The surface this binder covers has an exposed strand down its middle and a greasy patch on either side. One patch is a helix face rich in phenylalanine, the other is a hydrophobic hollow among loops and a second helix, and acidic residues dot the edges. It belongs to a bacterial nucleotidyltransferase family protein, and the binder is a 126-residue nanobody. Every structure here is predicted, and every verdict on binding is computed from those structures rather than measured.

Target sequence: MKLTREYVLEQLEQHAEELRAFGVTRIGLFGSVARGEASEDSDLDFVIELKEYTSDAFFDTAFFLEDLFGCKVDIGTIRSIRPELKDQILSEAVYAETI

Starting nanobody: QVQLVESGGGLVQAGGSLRLSCAASGRTDSIKDVGWFRQAQGKEREFVATISWIDGSTYYTNSVKGRFTISRDDATNTVYLQMNSLKPEDTAIYYCAALVEKRNEDTGFLVFTAYWGQGTQVTVSS

This is the structural model for those sequences.
């Protein structure tokens, strides 16, 4: 599996319409893949914003990303970031430019 | 860390009923929501129903409201989907999924990950 930051961001851009259909308004990559430190066993870590924070939007987004990249994904939301970590996480995340 | 096993699928005539089960095992104390999804041949997987592990609230897609009921049994960590008044368009592979809350080991912040079962086939003949 080719899991570079550039590849992941490119795939997110190519599938922007599907992500928007689930209600995703922003998506950023963080963690080891974003830092260029990924191994074959690395999970993908995303931070997302949703138009509506519903279980079906979460499930749809998680399933889509796992299917697209063939690996486990972790999904955080802006609302779930501890306030003291928020500026750090948001500054480290690399966002897809499409909405 | 969470395993989900679906059962209860099969062949049924239109107007009939089936009850699907999803047994959860492993680290089930971190489950927040469980849902059912389905995928018909040649179509994208679609949401069917969810139930909150916290307060038991439920949500259904419009096409199944009034016909399907999601429920849970805390003693067995099992979620059910009662499907009544089945139609041929309900034919699909039905997947159980769980949203599990965990702390990301790399960053320490709270994230969700999804666990999926292998699916169970439901076929509704006309």

Numbering runs sequentially along each chain, with no antibody numbering scheme. At the start, the nanobody's framework and the base of its CDR3 loop cover the target's helix residues F58, F59 and F63. Further along CDR3, the binder pairs with the target strand, V73 to T77, and puts its F109 into the hollow around the target's F30, I81 and I89. Each step applies its swaps to the parent, meaning the best design so far.

Following F109Y + Y115K, the complex shows impaired predicted binding. In CDR3, the new tyrosine gains a hydrogen bond to the target's Q88 and keeps touching F30 and I89, but leaves G76 and I81. The binder's Y115 used to lie against the target's K72, and a lysine there sets two positive charges side by side. Either the shift in the hollow or the repulsion could be responsible.

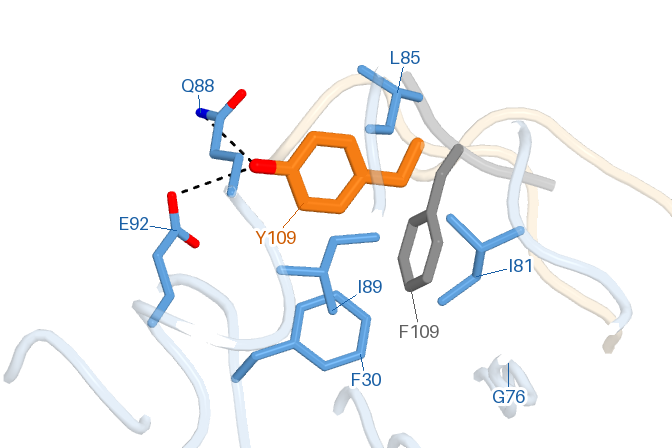
F109Y near the target's F30, I81, Q88 and I89, with the old side chain gray, the new one orange and target residues blue. Only one of the repeated predictions is pictured each time, with dashes for its possible hydrogen bonds; the text follows the consensus of the predictions, so the two can differ.

For L99F + F112L, predicted affinity is compromised. At the base of CDR3, the larger F99 keeps the target's F58 and F59 and also reaches A62. L112 preserves the backbone hydrogen bond to the target's I75 but loses the contact its ring made with F58. Moving the aromatic ring from one position to the other looks like a poor trade.

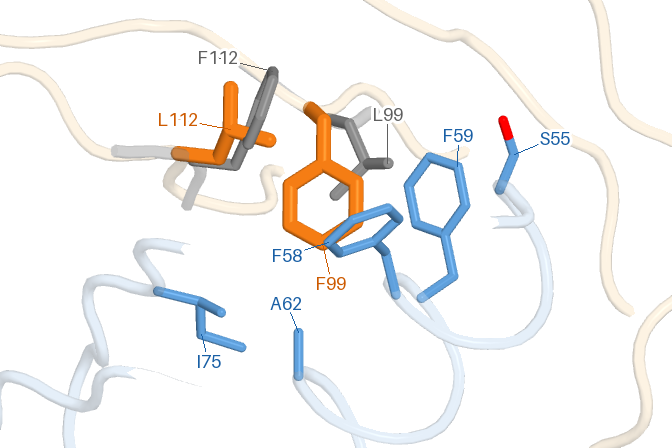
L99F and F112L with the target's F58, F59, A62 and I75.

Introduced into the parent, N104Y + F109K produces a loss in predicted binding. The complex can no longer be placed reliably, so the new contacts are unknown. The binder's N104 had hydrogen-bonded to the target's D45 and D74, and F109 had filled the hollow. Putting a charged lysine among those oily side chains is a plausible cost.

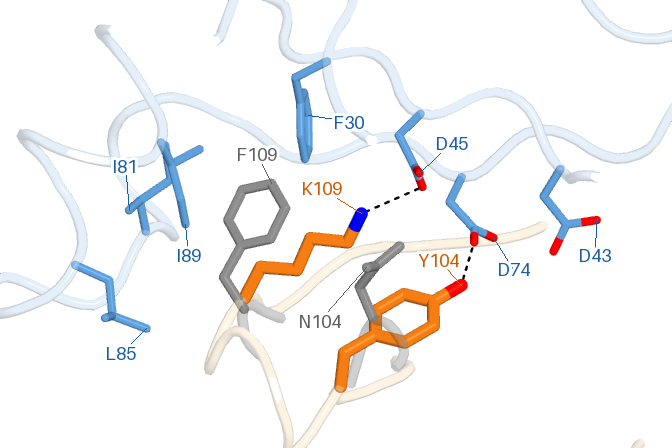
N104Y and F109K with the target's D45, D74, F30, I81 and I89.

The A97E + Y115W pair sharply reduces predicted affinity, and again the binding geometry is too uncertain to read. In the parent, the binder's small A97 sits against the target's F59, where a glutamate would probably be both cramped and short of water. Tryptophan also adds bulk where Y115 met the target's K72.

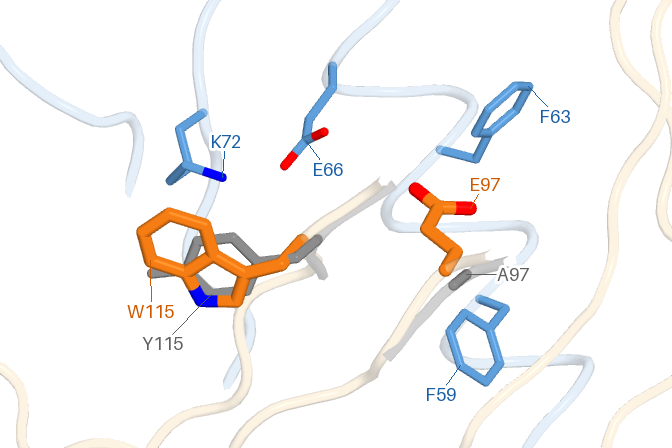
A97E and Y115W with the target's F59, F63, E66 and K72.

In this binder, T50K + V111S is a predicted setback. T50, in CDR2, rested on the target's S55 and F59, whereas lysine only grazes S55 and D56 and forms no salt bridge. In CDR3, V111 lay along the target's D74, I75 and G76, and serine keeps just D74. Both swaps give up close contact, which may explain the loss.

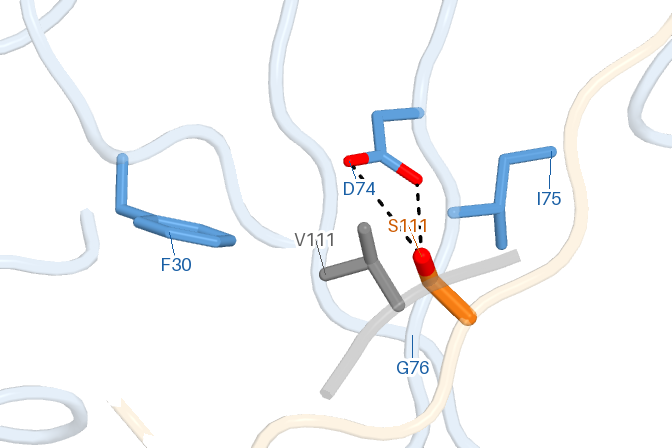
V111S beside the target's D74, I75 and G76.

Next comes V34I + L99F, which hurts binding in the prediction. The binder's V34, in CDR1, only brushed the target's F59, and isoleucine makes no lasting contact. F99 touches the target's F58 and F59 just as leucine did. The contacts explain little, though L99F has now appeared in two losing pairs.

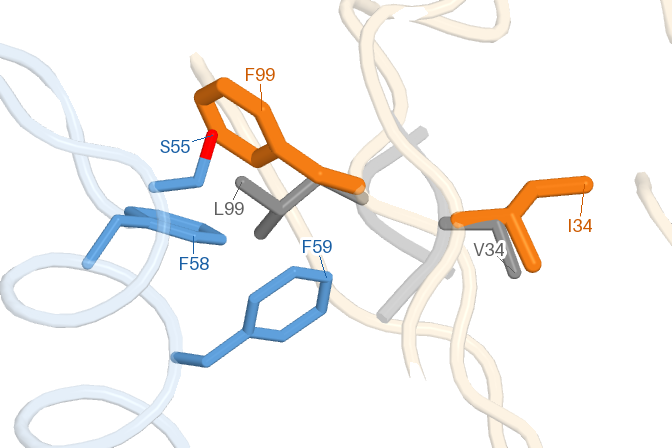
V34I and L99F near the target's S55, F58 and F59.

After F109L + Y115N, predicted binding is essentially unchanged. The binder's L109 holds on to the target's F30 and I81 while letting go of G76 and I89, and N115 drops the contact with the target's K72. Apparently neither aromatic ring is essential.

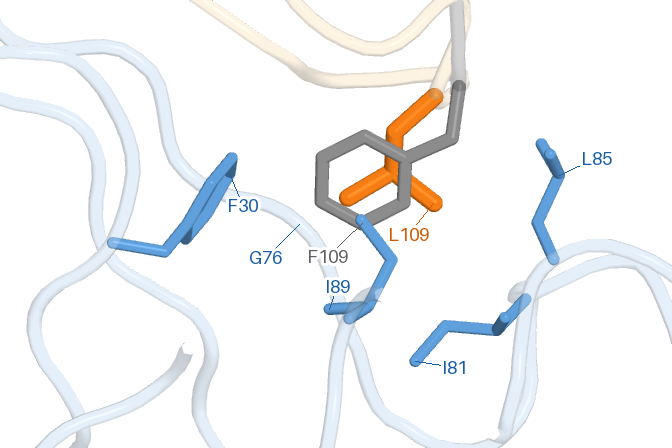
F109L among the target's F30, G76, I81 and I89.

With F109G + F112I, expected affinity is about unaltered. Glycine has no side chain to put in the hollow, and I112 loses the target's F58 while keeping its backbone bond to I75. The contacts do not explain why so much can go at so little cost, and the result warns against treating every hydrophobic contact as indispensable.

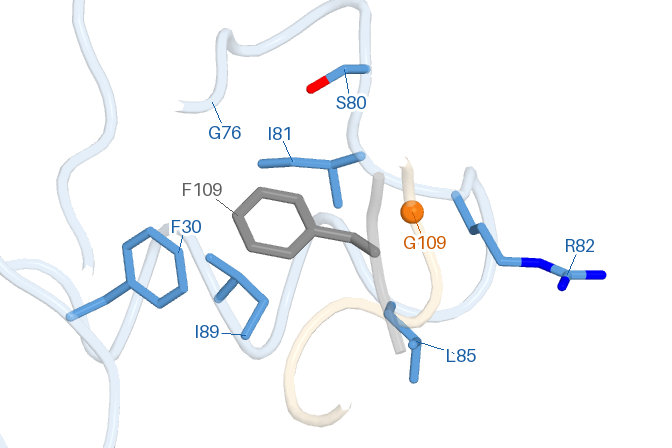
F109G with the target's F30, G76, I81 and I89.

Added to the parent, F109L + A114L produces a gain in predicted binding. L109 touches the target's F30, I81 and I89. Near the end of CDR3, A114 offered only a backbone hydrogen bond to the target's K72. Leucine keeps that bond and reaches across F59, A62, F63 and E66 on the target helix.

Since F109L was part of a neutral pair earlier, the new cover over this largely greasy face is the likelier source of the gain, although A114L is never tested alone. Both swaps carry forward in the new parent.

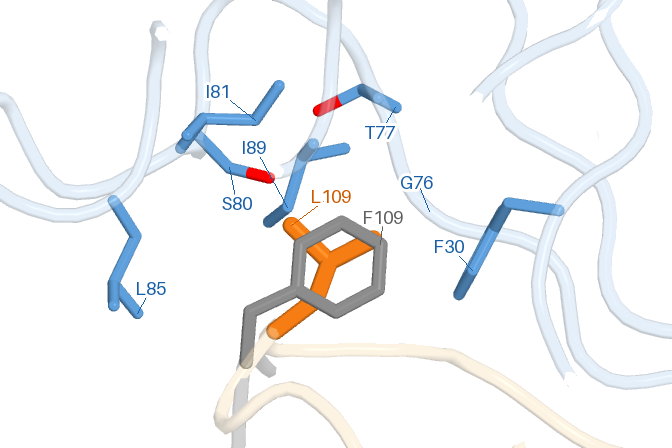
F109L with the target's F30, I81, L85 and I89.

The T50L + N104R pair is roughly neutral for predicted affinity. The binder's L50 trades a hydrogen bond to the target's S55 for contact with D56, staying against S55 and F59. R104 turns a hydrogen bond to the target's D45 into salt bridges with D45 and D74. Meanwhile the binder's D106 loses its bridge to the target's R35, so gains and losses may cancel.

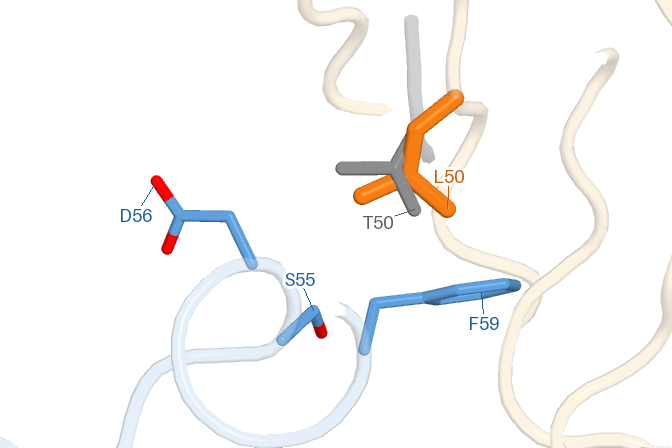
T50L beside the target's S55, D56 and F59.

Introduced into this binder, K102W + V111T is a large predicted improvement. In CDR3, K102 formed a salt bridge with the target's D74, which tryptophan only skims. T111 keeps D74 but loses the valine's contacts with the target's I75 and G76.

These contacts do not account for the gain. Threonine does retain valine's branched, strand-friendly shape while offering a hydroxyl near an acid, but the credit cannot be divided. Both swaps join the parent, in which the binder's D33 and E44 now sit near like charges, the target's D56 and D67 respectively.

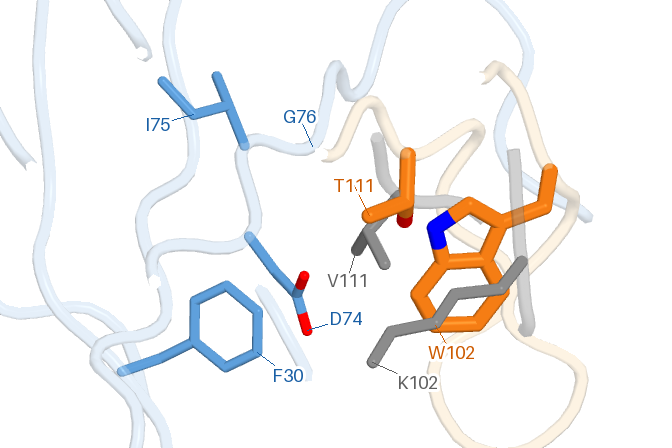
K102W and V111T with the target's D74, I75 and G76.

Y59H + T113H, evaluated next, badly hurts predicted binding. The binder's Y59, in CDR2, leaned on the target's D56, and histidine hardly reaches it. H113 keeps the threonine's contacts with the target's K72 and D74 and adds a hydrogen bond to the V73 backbone. However, the binder's L110 loses its backbone bond to the target's T77, so the bulkier residue may be disturbing the strand pairing.

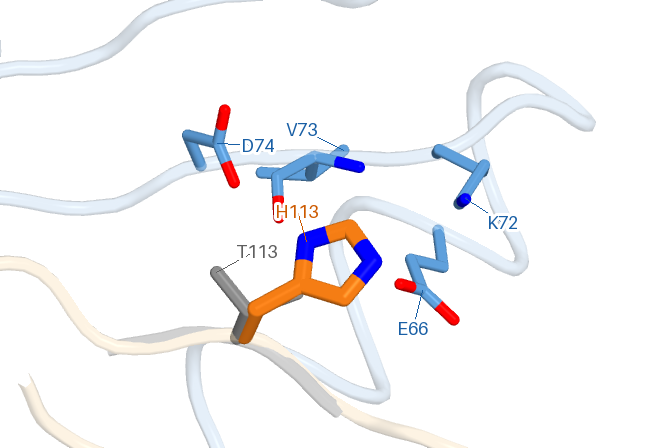
T113H near the target's K72, V73 and D74.

Following L110Q + T111L, the modelled complex shows severely impaired binding. The binder's L110 lay against the target's T77 and bonded to its backbone, while glutamine makes only glancing contacts in that area. L111 adds the target's I75 to its contact with D74. Once more a large loss coincides with a broken backbone bond to T77, suggesting that this link matters more than extra side-chain contact.

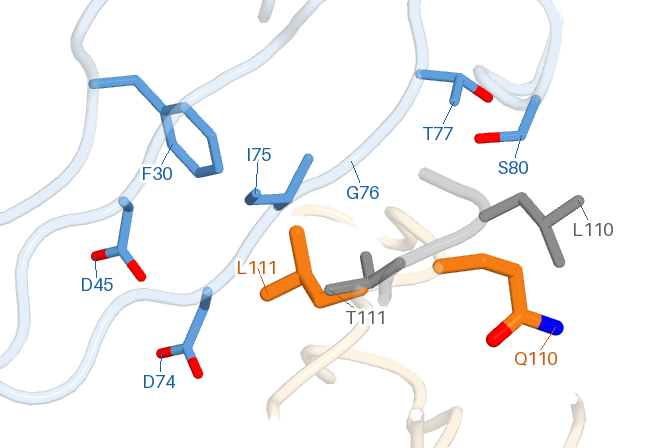
L110Q and T111L along the target's D74, I75, G76 and T77.

For G108Y + F112E, computed affinity is heavily compromised. Position 108 in CDR3 only skirts the target's L85 with either residue, although losing glycine may restrict the loop. E112 keeps the backbone bond to the target's I75 but loses F58. Isoleucine lost that contact too without a net penalty, so a charge in this greasy spot is the stronger suspect.

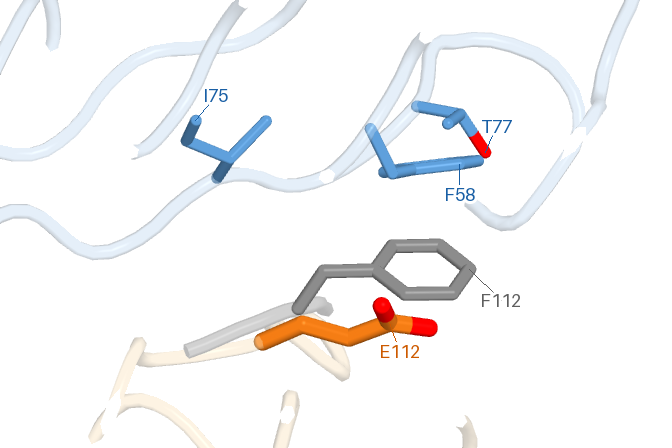
F112E with the target's F58, I75 and T77.

Placed in the parent, D33K + T113S produces a gain in expected binding. In CDR1, D33 hydrogen-bonded to the target's S55 but sat close to the equally negative D56. Lysine gives up that hydrogen bond, forms a salt bridge with D56 and lies along S55 and F59. S113 keeps the hydrogen bond to the target's D74 and sheds the contact with K72. Turning repulsion into attraction is the natural reading, though the swaps come together, and both carry forward.

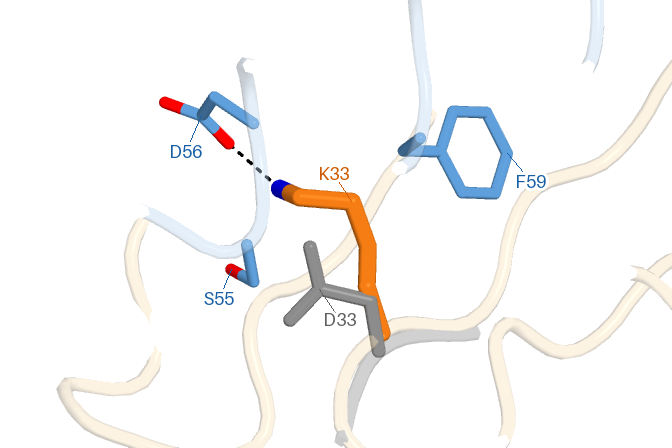
D33K beside the target's S55, D56 and F59.

The L110F + F112L combination reduces predicted affinity. The binder keeps its backbone bonds to the target's T77 and I75, F110 adds contact with S80, and L112 still touches F58. The binder's L109 does slip away from the target's I89, but the contacts offer no clear cause. F112L has now been in two losing pairs.

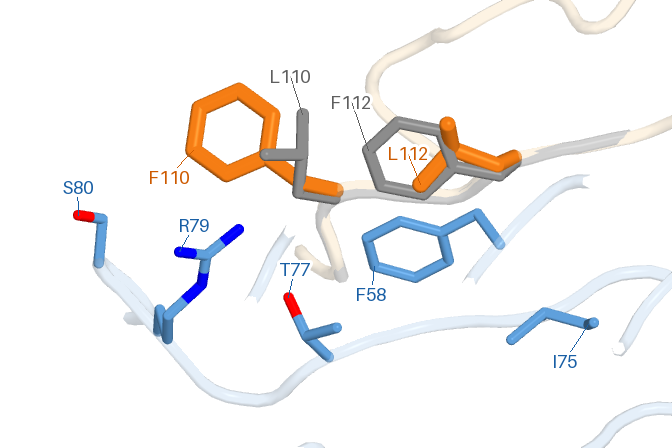
L110F and F112L with the target's F58, I75, T77 and S80.

In this binder, T50I + L109I is a setback for predicted binding. I50 meets the target's F59 as threonine did. I109 keeps most of the hollow but loses the target's I78, and the binder's T107 leaves I89. Isoleucine branches closer to the backbone than leucine, so a subtle mismatch of shape is possible.

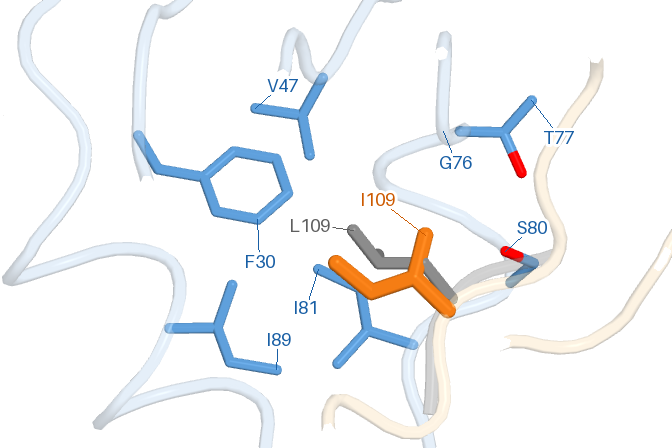
L109I among the target's F30, G76, I81 and I89.

The pair I54H + R103N neither helps nor hurts predicted binding appreciably. Position 54 in CDR2 has no consistent contact before or after. The binder's R103 only brushed the target's R79 and S80, and asparagine stays clear. Both positions seem too peripheral to matter much here.

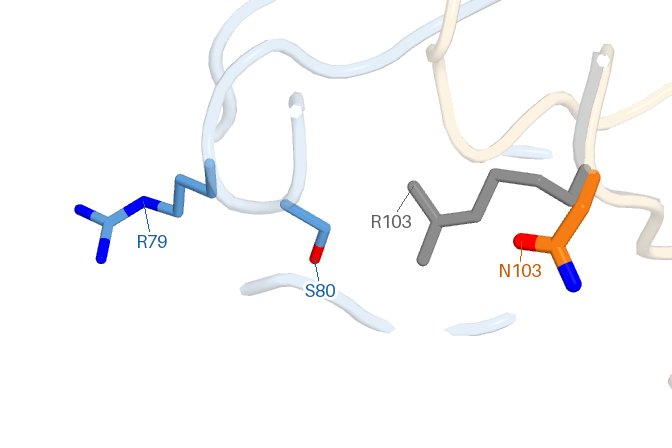
R103N near the target's R79 and S80.

After L99G + T107L, the complex shows impaired predicted binding. The binder's L99 covered the target's S55, F58 and F59, while glycine scarcely meets F59. Position 107 moves from the target's I89 to F30, and the binder's L109 loses I78 and I89. New backbone bonds to the target's S80 and R82 apparently fail to make up for the lost packing.

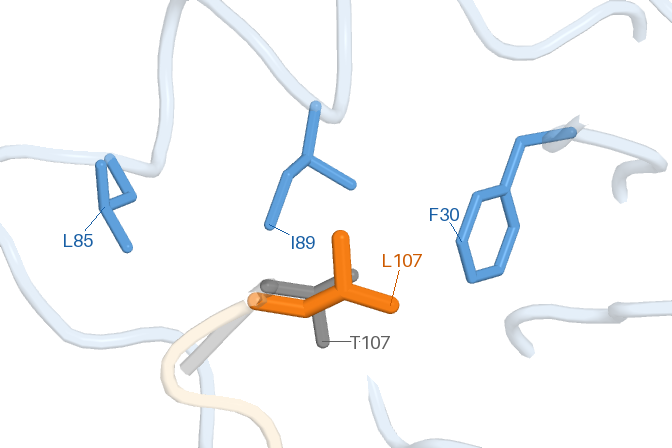
T107L near the target's F30, L85 and I89.

The best design overall is the parent established by D33K + T113S. Relative to the start it carries D33K + K102W + F109L + V111T + T113S + A114L. It is predicted to bind far better, with a confidently modelled interface.

Final nanobody: QVQLVESGGGLVQAGGSLRLSCAASGRTDSIKKVGWFRQAQGKEREFVATISWIDGSTYYTNSVKGRFTISRDDATNTVYLQMNSLKPEDTAIYYCAALVEWRNEDTGLLTFSLYWGQGTQVTVSS

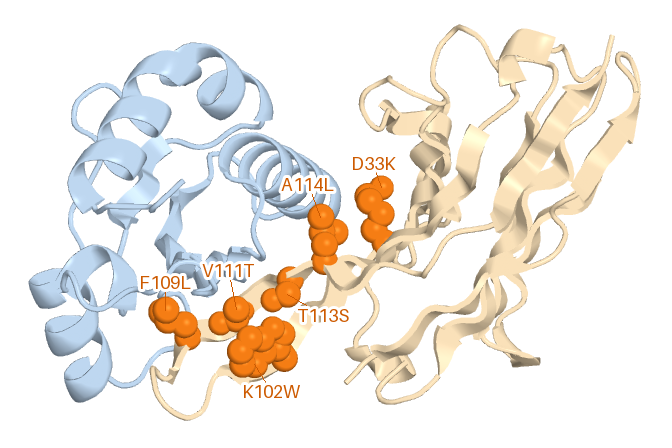
The whole final complex, with the target pale blue, the binder pale orange and side chains that differ from the start as orange spheres.

So what does this target want? The predictions favor hydrophobic cover over its F58, F59 and F63, supplied by the binder's F37, L99, F112, L114 and W116. Leucine at 114 extends that cover, and leucine at 99 looks well sized, since pairs with either phenylalanine or glycine there lose ground. At the edge of this patch, they favor a positive residue at binder position 33, facing the target's D56.

Along the strand, the predictions favor intact backbone bonds from the binder's L110 and F112 to the target's T77 and I75, with small hydroxyl-bearing residues at 111 and 113 beside the target's D74. The hollow around the target's F30 accepts leucine at binder position 109, though the neutral pair containing glycine suggests it need not be filled. Tryptophan at 102 belongs to the largest gain, for reasons the contacts leave open.

The changes to avoid, judging from pairs of swaps, are charges in the greasy spots at binder positions 97, 109 and 112, a lysine facing the target's K72, and extra bulk at 110, 111 or 113. Added salt bridges and hydrogen bonds do not guarantee a predicted gain, especially when the strand pairing or the packing around it gives way.